# Mutating an antibody Fv against a CSD domain-containing protein

The target is a CSD domain-containing protein: MKTGTVKFFNESKGYGFITDDLSKEDFFVHVTGLSGGQIQQNDKVEFDTQEGKKGVNAVNVKKV

The starting Fv, with its heavy (H:) and light (L:) chains each numbered sequentially: VH: EVQLVQSGAEVKKPGESLKISCKGSGYTFTDYLIGWVRQMPGKGLEWMGIIDPANSRIRYSPSFQGQVTISADKSISTAYLQWSSLKASDTAMYYCARDFTDDGGFSAFDYWGQGTLVTVSS VL: QSVLTQPPSVSGAPGQRVTISCTGSSSNIGGGSKVHWYQQLPGTAPKLLIYGNNKRPSGVPDRFSGSKSGTSASLAITGLQSEDEADYYCQSFDKSLDVFVFGGGTKLTVL

Modelled complex:
């Protein structure tokens, strides 16, 4: 389980990016990777990472 | 003005414990992450892990997870690397380094300690 | 076992240009992770030489430059001087391994 900050989330396109607090790397998040609710720029989140078709994605994303 | 000063060289036997230190000065200690890097004799640099001194969150390299403990005491601006039971293969130079983050979202080691040589031999 | 591959050594005469390569993969350099370079003079701690692919910290001469393309990065040193004789390491982040990685290092010899 990782912590991060939402860089942005585009509601109409259903994707965004989360910046990992420790690595400072950006991870792609699809709306299906949210554990419910909405996220927006600058939200603090917990998340996991998972291999996807186009690289490593953020999953199980929840606002903290 | 930014300095990371590490504790002195150590000569130990296998099975002994050890805790080495890295004291930061000349900056706000809790504003930057601290990383630990191993360099075995005649070898390259290996990233061991990183700690956020503000909240003690840690990320270990898989190769070092369970092998060492990283910690920090922000009240004295000091990070630590610790072994519960040293092995001869732990003989190496150990560096701490300050991890700065540019607003462009990347992380680099801008200041390094002088290193702590740890020698483990029977 | 480094995921970032560097040549073990390079050499050049004073005044010449040398380059040091750093080859990664899609999970690190090719996946958008930045590349940093460190210089380690004999008997000393590493020093940040280039960060964010191509930026120089204050005090690093402009004869040192970095670039990144595809899954690889390159450090270039022009006007080679005897004081440049050192080990050079690239560093990036591997998203699949979830770890910062250093290249294996390159020993630069000034002839």
């Amino acid at each position: 389980m990782k912590t991060g900050t939402v860089k942005f989330f585009n509601e109409s396109k259903g994707y965004g990016f989360i910046t990992d607090d420790l690595s400072k790397e950006d991870f792609f998040v699809h709306v299906t990777g949210l554990s419910g609710g909405q996220i927006q720029q600058n939200d603090k989140v917990e998340f996991d990472t998972q291999e996807g078709k186009k690289g490593v994605n953020a999953v199980n994303v929840k606002k903290v | 003005e930014v300095q990371l000063v590490q504790s002195g060289a150590e000569v130990k036997k296998p099975g002994e414990s050890l805790k080495i230190s890295c004291k930061g000065s000349g900056y706000t200690f809790t504003d930057y992450l601290i990383g630990w890097v191993r360099q075995m004799p005649g070898k390259g640099l290996e990233w061991m892990g990183i700690i956020d001194p503000a909240n003690s969150r840690i990320r270990y390299s898989p190769s070092f997870q369970g092998q060492v403990t990283i910690s920090a005491d922000k009240s004295i601006s000091t990070a630590y690397l610790q072994w519960s039971s040293l092995k001869a293969s732990d003989t190496a130079m150990y560096y701490c380094a300050r991890d700065f983050t540019d607003d462009g979202g990347f992380s680099a080691f801008d200041y390094w300690g002088q290193g702590t040589l740890v020698t483990v031999s029977s | 076992q480094s995921v970032l591959t560097q040549p073990p050594s390079v050499s050049g005469a004073p005044g010449q240009r040398v380059t040091i390569s750093c080859t990664g993969s899609s999970s690190n350099i090719g996946g958008g992770s930045k590349v940093h370079w460190y210089q380690q003079l004999p008997g000393t701690a590493p020093k940040l030489l280039i960060y964010g692919n191509n930026k120089r910290p204050s005090g690093v001469p402009d004869r040192f430059s970095g670039s990144k393309s595809g899954t690889s990065a390159s450090l270039a040193i022009t006007g080679l001087q005897s004081e440049d004789e050192a080990d050079y390491y690239c560093q990036s982040f591997d998203k699949s391994l979830d770890v910062f990685v250093f290249g294996g290092g390159t020993k630069l010899t000034v002839l």

Every structure and binding outcome here comes from computational prediction, and none has been measured.

## Round 1: H:R57G

H:R57, in CDR-H2, rests against the target's T3 and L22 (target residues carry no prefix). Mutating it to glycine removes the whole side chain.

Set against the starting design, the predicted affinity of H:R57G comes out behind. The variant has no reliable modelled placement, so its contacts are unknown. Losing the cover over T3 and L22 is a plausible cost, and glycine may also loosen the loop. The starting design remains the current lead.

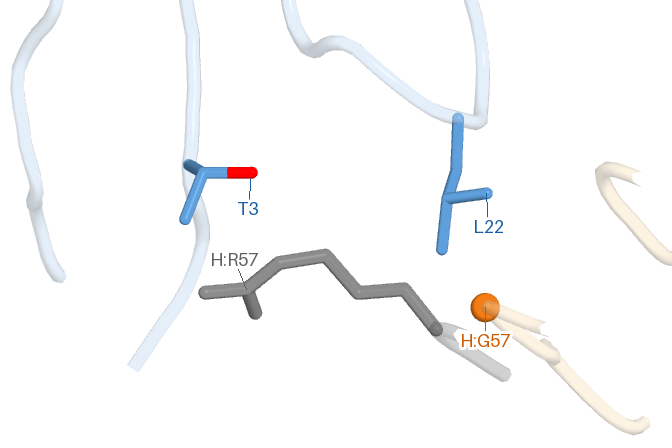
H:R57G beside target T3 and L22, with the old side chain in gray, the new residue in orange and the target's residues in blue. Each close-up shows one of several predicted models, with close polar atoms joined by dashes; some don't hold up in repeat predictions, and the text doesn't count them.

## Round 2: H:T101I

H:T101, in CDR-H3, only grazes target K24. Isoleucine keeps threonine's branched shape but trades its hydroxyl for more hydrocarbon.

With H:T101I, the binder is expected to hold the target less avidly, and the mutation is dropped. The prediction does not settle on a bound arrangement, and so faint an original contact does little to explain the loss.

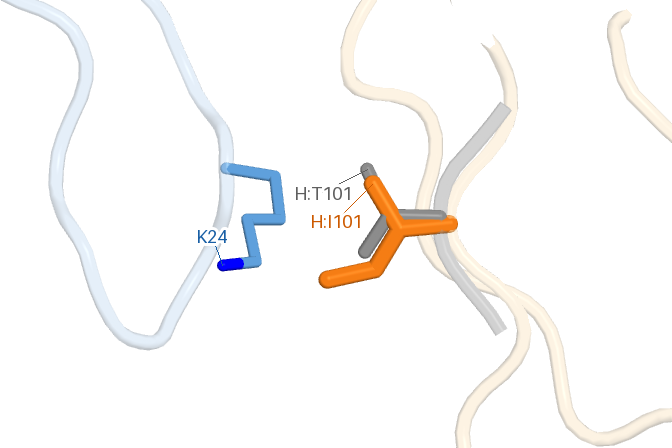
H:T101I near target K24, with the variant overlaid on the earlier design's pose.

## Round 3: H:R57I and H:R59A

Two CDR-H2 arginines change together. H:R57 lies against target T3 and L22. H:R59 packs against K2 and L22 and forms a salt bridge with D20, although its positive charge sits close to that of K2.

Predicted target binding is greatly diminished in this double mutant, so the current lead stands. No dependable complex emerges. Neither replacement can pair with D20, and alanine offers little packing surface, which may outweigh any relief of repulsion from K2. The blame cannot be divided between the two mutations.

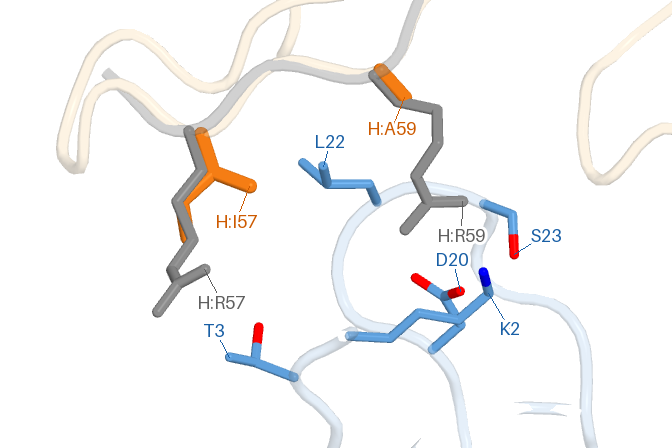
H:R57I and H:R59A overlaid on the earlier design's pose, with target K2, T3, D20, L22 and S23.

## Round 4: L:S96G

L:S96, in CDR-L3, makes a hydrogen bond to target E51. Glycine takes away its hydroxyl-bearing side chain.

The computed verdict on L:S96G is a roughly equivalent binder, and the current lead keeps its serine. The glycine loses the bond to E51 and just brushes V56. That bond probably adds little, as often happens when water can satisfy the same polar groups.

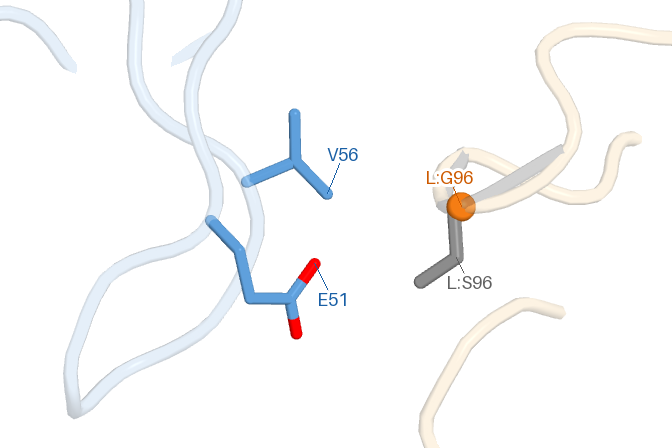
L:S96G with target E51 and V56.

## Round 5: L:D98W

L:D98, also in CDR-L3, forms a salt bridge with target K2 while sitting near the negative charge of D20. Tryptophan replaces this small acid with a large, neutral ring system.

The modelled affinity of L:D98W falls far behind that of the current lead, which is retained. The variant cannot be placed on the target with confidence. The bridge to K2 may be worth more than the repulsion from D20 costs, or the tryptophan may simply be too big.

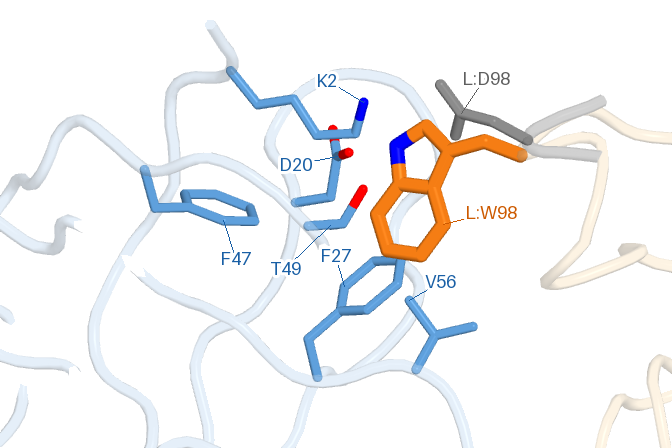
L:D98W superimposed on the earlier design's pose, among target residues including K2, D20 and F27.

## Round 6: H:G105Y and L:F93H

H:G105, in CDR-H3, makes only glancing contact with target K24, while L:F93, in CDR-L3, lies against S23 and E25. One mutation adds an aromatic ring, and the other makes an existing ring smaller and more polar.

With both, the binder is predicted to bind far less avidly, and neither is kept. There is no trustworthy structure to inspect. Tyrosine could crowd the loop, histidine could weaken the packing on S23 and E25, or both could contribute.

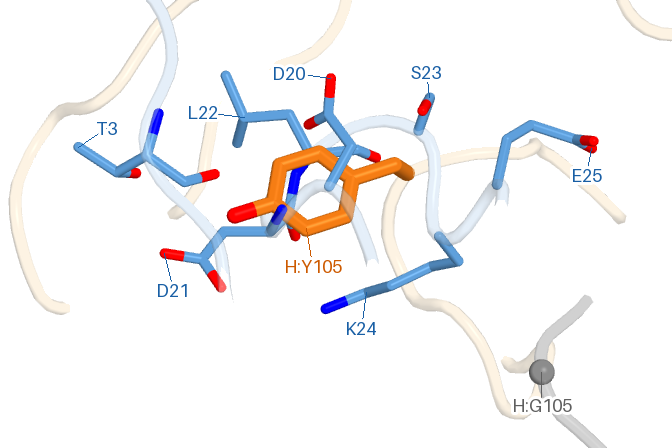
H:G105Y overlaid on the earlier design's pose, with target T3 and the stretch from D20 to E25.

## Round 7: H:F106S

H:F106 sits in CDR-H3 and has no consistent contact with the target. Serine swaps its hydrophobic ring for a small polar group.

Computed target binding is enhanced in the H:F106S mutant, which becomes the current lead. The serine makes no lasting contact either, so the interface does not explain the gain. One possibility is that the loop settles more easily without the ring, helping neighboring H:S107, which packs against target K24.

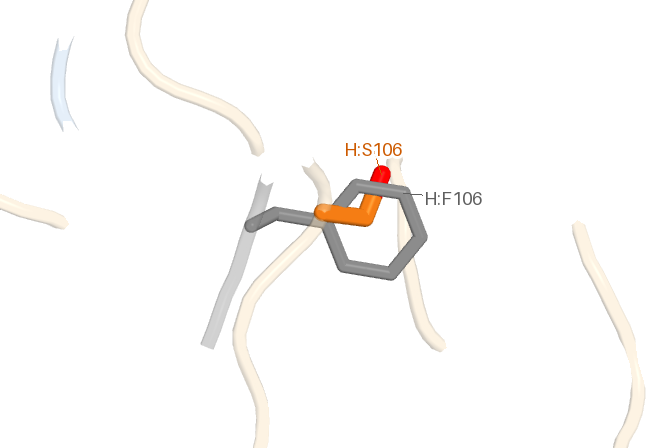
H:F106S, with no target residue near enough to be drawn.

## Round 8: H:R57Q

H:R57, which touches target T3 and L22, now becomes glutamine. The side chain stays fairly long and polar but loses its charge.

The predicted verdict is an impaired binder, so arginine stays. Glutamine still lies against L22 but no longer against T3. Together with the glycine result, this suggests that the position benefits from arginine's reach, its positive charge, or both.

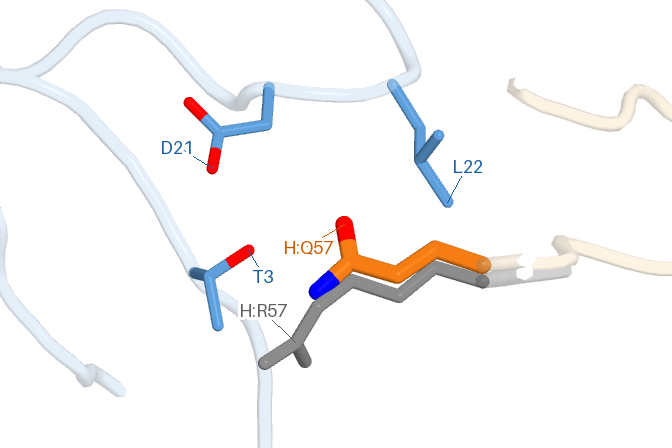
H:R57Q with target T3, D21 and L22.

## Round 9: L:S33G

L:S33, in CDR-L1, hydrogen-bonds to target E25. As in round 4, a serine that partners a glutamate becomes glycine.

Against the current lead, the computed affinity of L:S33G comes out far behind, and the mutation is discarded. No convincing bound position is found. The hydroxyl may provide an important anchor to E25, though extra flexibility in the loop could also matter. Hydrogen bonds that look alike need not be worth the same.

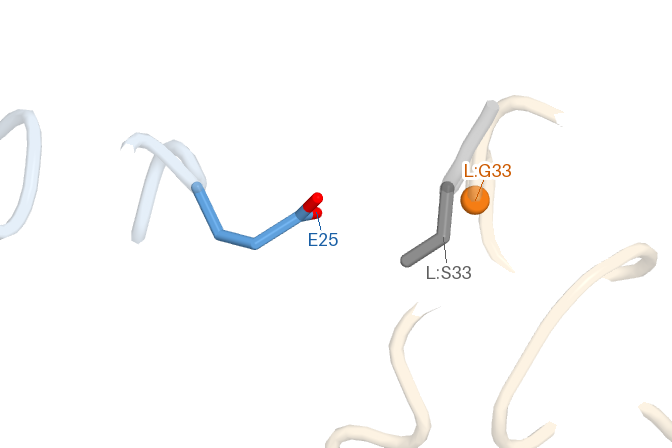
L:S33G and target E25, with the variant placed on the earlier design's pose.

## Round 10: L:K95T

L:K95, in CDR-L3, packs against target F27 and V56 and hydrogen-bonds to the backbone of D26. Threonine is much shorter, branched and uncharged.

With L:K95T, the binder is expected to bind far less avidly, leaving the current lead unchanged. The modelled placement is too uncertain to read. Lysine offers a hydrocarbon stem for nonpolar neighbors and an amine tip for a backbone carbonyl, and threonine probably cannot do both jobs.

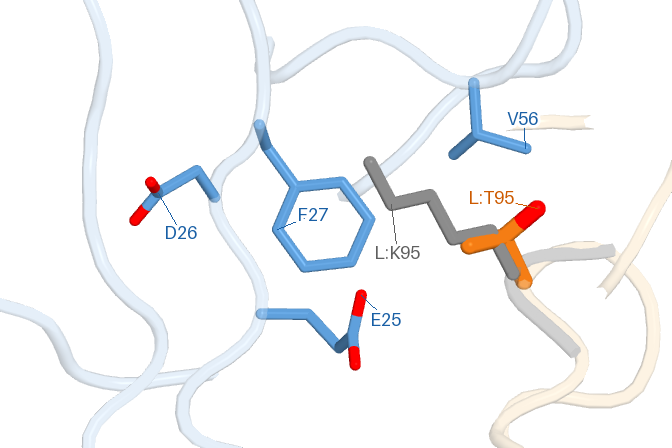
L:K95T with target E25, D26, F27 and V56.

## Round 11: H:D99R and H:G104S

Neither H:D99 nor H:G104, both in CDR-H3, keeps up a contact with the target. The first mutation reverses a charge, and the second puts a small side chain on a flexible stretch of backbone.

Predicted binding is greatly enhanced in this double mutant. It becomes the current lead, carrying H:F106S with it.

H:R99 only skims target S23, and H:S104 still has no regular partner on the target. Elsewhere, the close approach between the positive charges of H:R59 and target K2 disappears. Swapping an acid for a base may suit a surface bearing D20, D21 and E25, and serine may restrain the loop. The direct contacts hardly account for so large a gain, however, and neither mutation is tested alone.

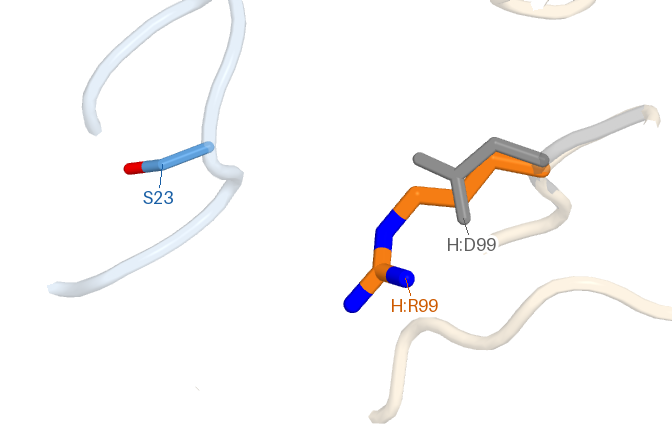
H:D99R beside target S23.

## Round 12: L:P57A

L:P57, in CDR-L2, makes no sustained contact with the target. Alanine lifts proline's constraint on the backbone.

The modelled verdict is an essentially equivalent binder, and the mutation is not carried forward. Alanine does not engage the target either, which fits a position with little part in binding.

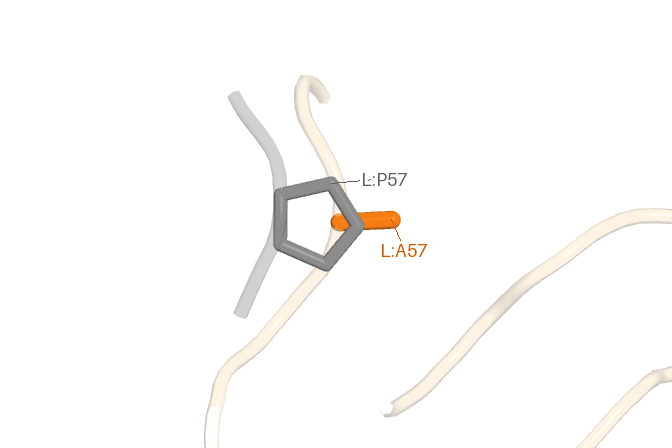
L:P57A, with no target residue close enough to appear.

## Round 13: H:L33T

H:L33, in CDR-H1, meets target L22 in a hydrophobic contact between two leucines. Threonine is shorter and more polar.

The predicted affinity of H:L33T trails that of the current lead, so leucine stays. Threonine scarcely reaches L22. Around it, H:I50 now packs against L22 and H:R99 hydrogen-bonds to the S23 backbone, while H:R59 loses its packing on K2 and again brings its charge near that lysine's. The new contacts apparently do not make up for these losses.

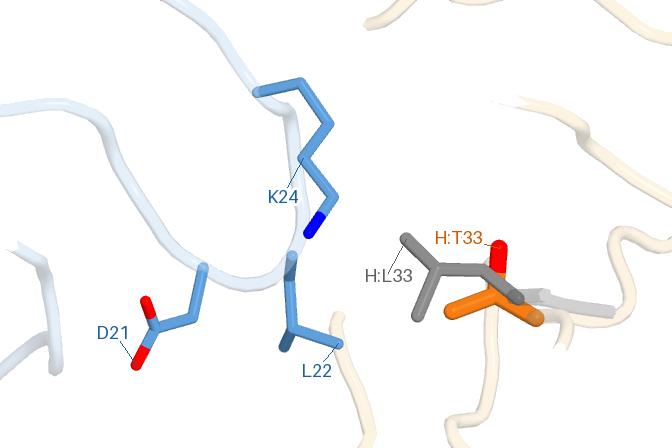
H:L33T with target D21, L22 and K24.

## Round 14: L:S96V and L:F100Y

In CDR-L3, L:S96 hydrogen-bonds to target E51 and L:F100 rests on S23. The mutations remove a hydroxyl from the first position and add one to the second.

With this pair, the binder is predicted to grip the target less avidly, and the current lead holds. L:V96 packs against E51, L:Y100 exchanges the S23 packing for a hydrogen bond to the L22 backbone, and H:R57 gains a hydrogen bond to T3.

The new bonds may not repay the cost of stripping water from polar groups, and valine may be a poor neighbor for charged E51. Either mutation could be responsible.

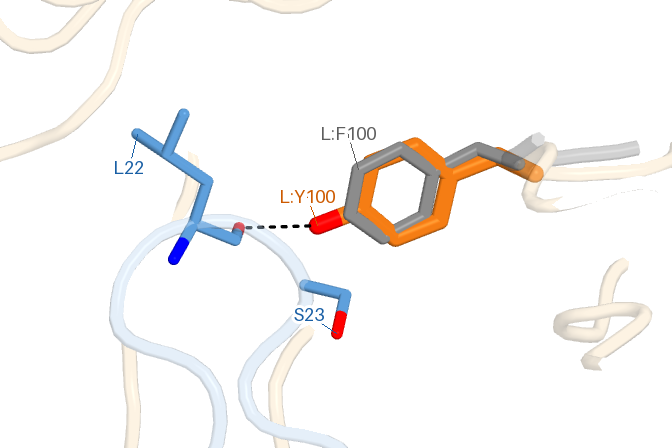
L:F100Y with target L22 and S23.

## Round 15: H:I58Y and L:S33K

H:I58, in CDR-H2, is only lightly in touch with target L22 and becomes tyrosine. L:S33, the hydrogen-bond partner of E25, becomes a positively charged lysine.

Modelled target binding is sharply diminished in this mutant, and both changes are dropped. H:Y58 remains at the fringe of L22, while L:K33 forms a salt bridge with E25 and a hydrogen bond to the D26 backbone. L:F93 gains packing on F27, but L:K95 loses both its D26 bond and its F27 packing, and H:R59 stops packing against K2.

The new lysine seems to displace L:K95 from useful contacts, although a cost from the tyrosine cannot be excluded.

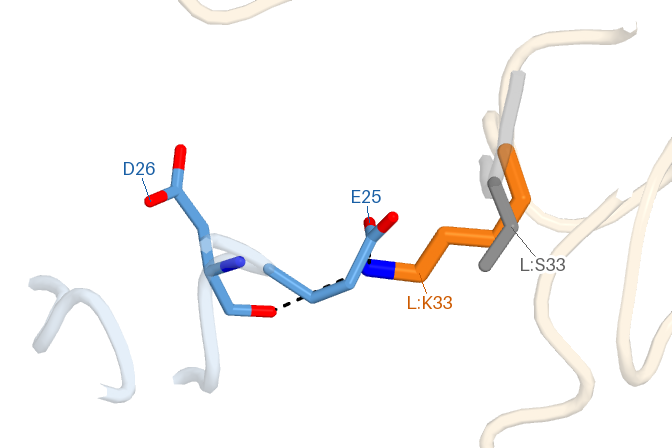
L:S33K with target E25 and D26.

## Round 16: H:D52N and L:S33R

H:D52, another CDR-H2 residue that just grazes target L22, becomes neutral asparagine. L:S33, bonded to E25, becomes arginine this time.

The computed verdict is a severely impaired binder, so the current lead is kept. L:R33 forms a salt bridge with E25, and H:N52 still makes only marginal contact with L22.

These contacts alone do not explain the drop. Still, every variant that replaces L:S33 fares much worse, suggesting a site suited to a small hydrogen-bonding side chain. Only the glycine variant tests that position in isolation.

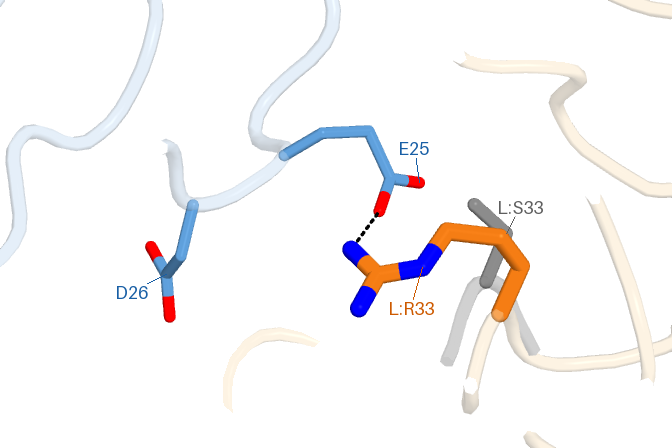
L:S33R with target E25 and D26.

## Round 17: L:K95T and L:S96G

Two mutations tried separately now come together. In the current lead, L:K95 lies against target E25, F27 and V56 and bonds to the D26 backbone, while L:S96 bonds to E51.

Set against the current lead, this variant's predicted affinity comes out behind, and it is not adopted. L:T95 keeps the packing on F27 and V56 but loses E25 and the D26 bond. L:G96 gives up E51 and merely brushes V56, and the charges of H:R59 and target K2 draw close again.

Rounds 4 and 10 point to the missing lysine as the likelier cause. The loss is milder than in round 10, but the current lead has changed since then, so this does not show that glycine compensates.

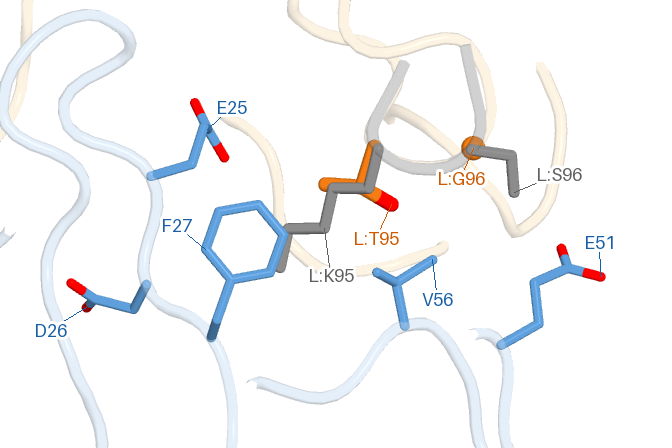
L:K95T and L:S96G with target E25, D26, F27, E51 and V56.

## The resulting design: H:D99R, H:G104S and H:F106S

The best design overall is the one from round 11: VH: EVQLVQSGAEVKKPGESLKISCKGSGYTFTDYLIGWVRQMPGKGLEWMGIIDPANSRIRYSPSFQGQVTISADKSISTAYLQWSSLKASDTAMYYCARRFTDDSGSSAFDYWGQGTLVTVSS VL: QSVLTQPPSVSGAPGQRVTISCTGSSSNIGGGSKVHWYQQLPGTAPKLLIYGNNKRPSGVPDRFSGSKSGTSASLAITGLQSEDEADYYCQSFDKSLDVFVFGGGTKLTVL

It is predicted to bind far better than the starting Fv, and its interface is modelled with confidence. All three mutations lie in CDR-H3, and none makes substantial contact with the target. The original contacts largely persist, although H:R57 now forms a salt bridge with D21 in place of its packing on T3, and L:K95 also reaches E25.

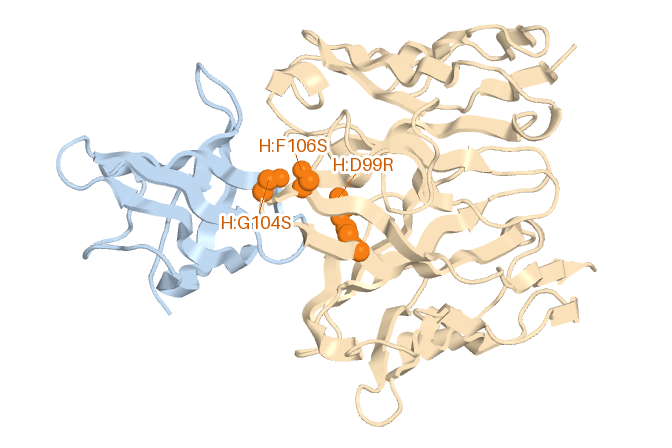
The whole final complex, with the target in pale blue, the binder in pale orange and the side chains that differ from the start as orange spheres.

## What this target wants from a binder

The predictions favor a binder that surrounds the target's stretch from D20 to F27. At its loop, L22 is best served by hydrophobic packing from H:L33 and the long side chains of H:R57 and H:R59. The phenylalanine rings of L:F93 and L:F100 cover S23, and the small H:S107 sits against K24.

Around that center, the predictions favor complementary charges, with H:R57 facing D21, H:R59 facing D20 and L:D98 facing K2. They also favor the small hydroxyl-bearing L:S33 for E25, and the long L:K95, which can lie across F27 and V56 while bonding to the D26 backbone. L:S96 tolerates glycine and L:P57 tolerates alanine, with no predicted gain.

The changes to avoid are shortening the long contact residues, putting a bulky neutral group in place of L:D98, and making the hydrophobic contacts more polar. A new salt bridge or hydrogen bond is no guarantee, since several variants gain one and still lose predicted affinity. The computed gains come from CDR-H3 positions with little direct contact, though not every change in that loop helps. There, the predictions favor H:S106, along with H:R99 and H:S104 as a pair, while the established contact residues stay in place.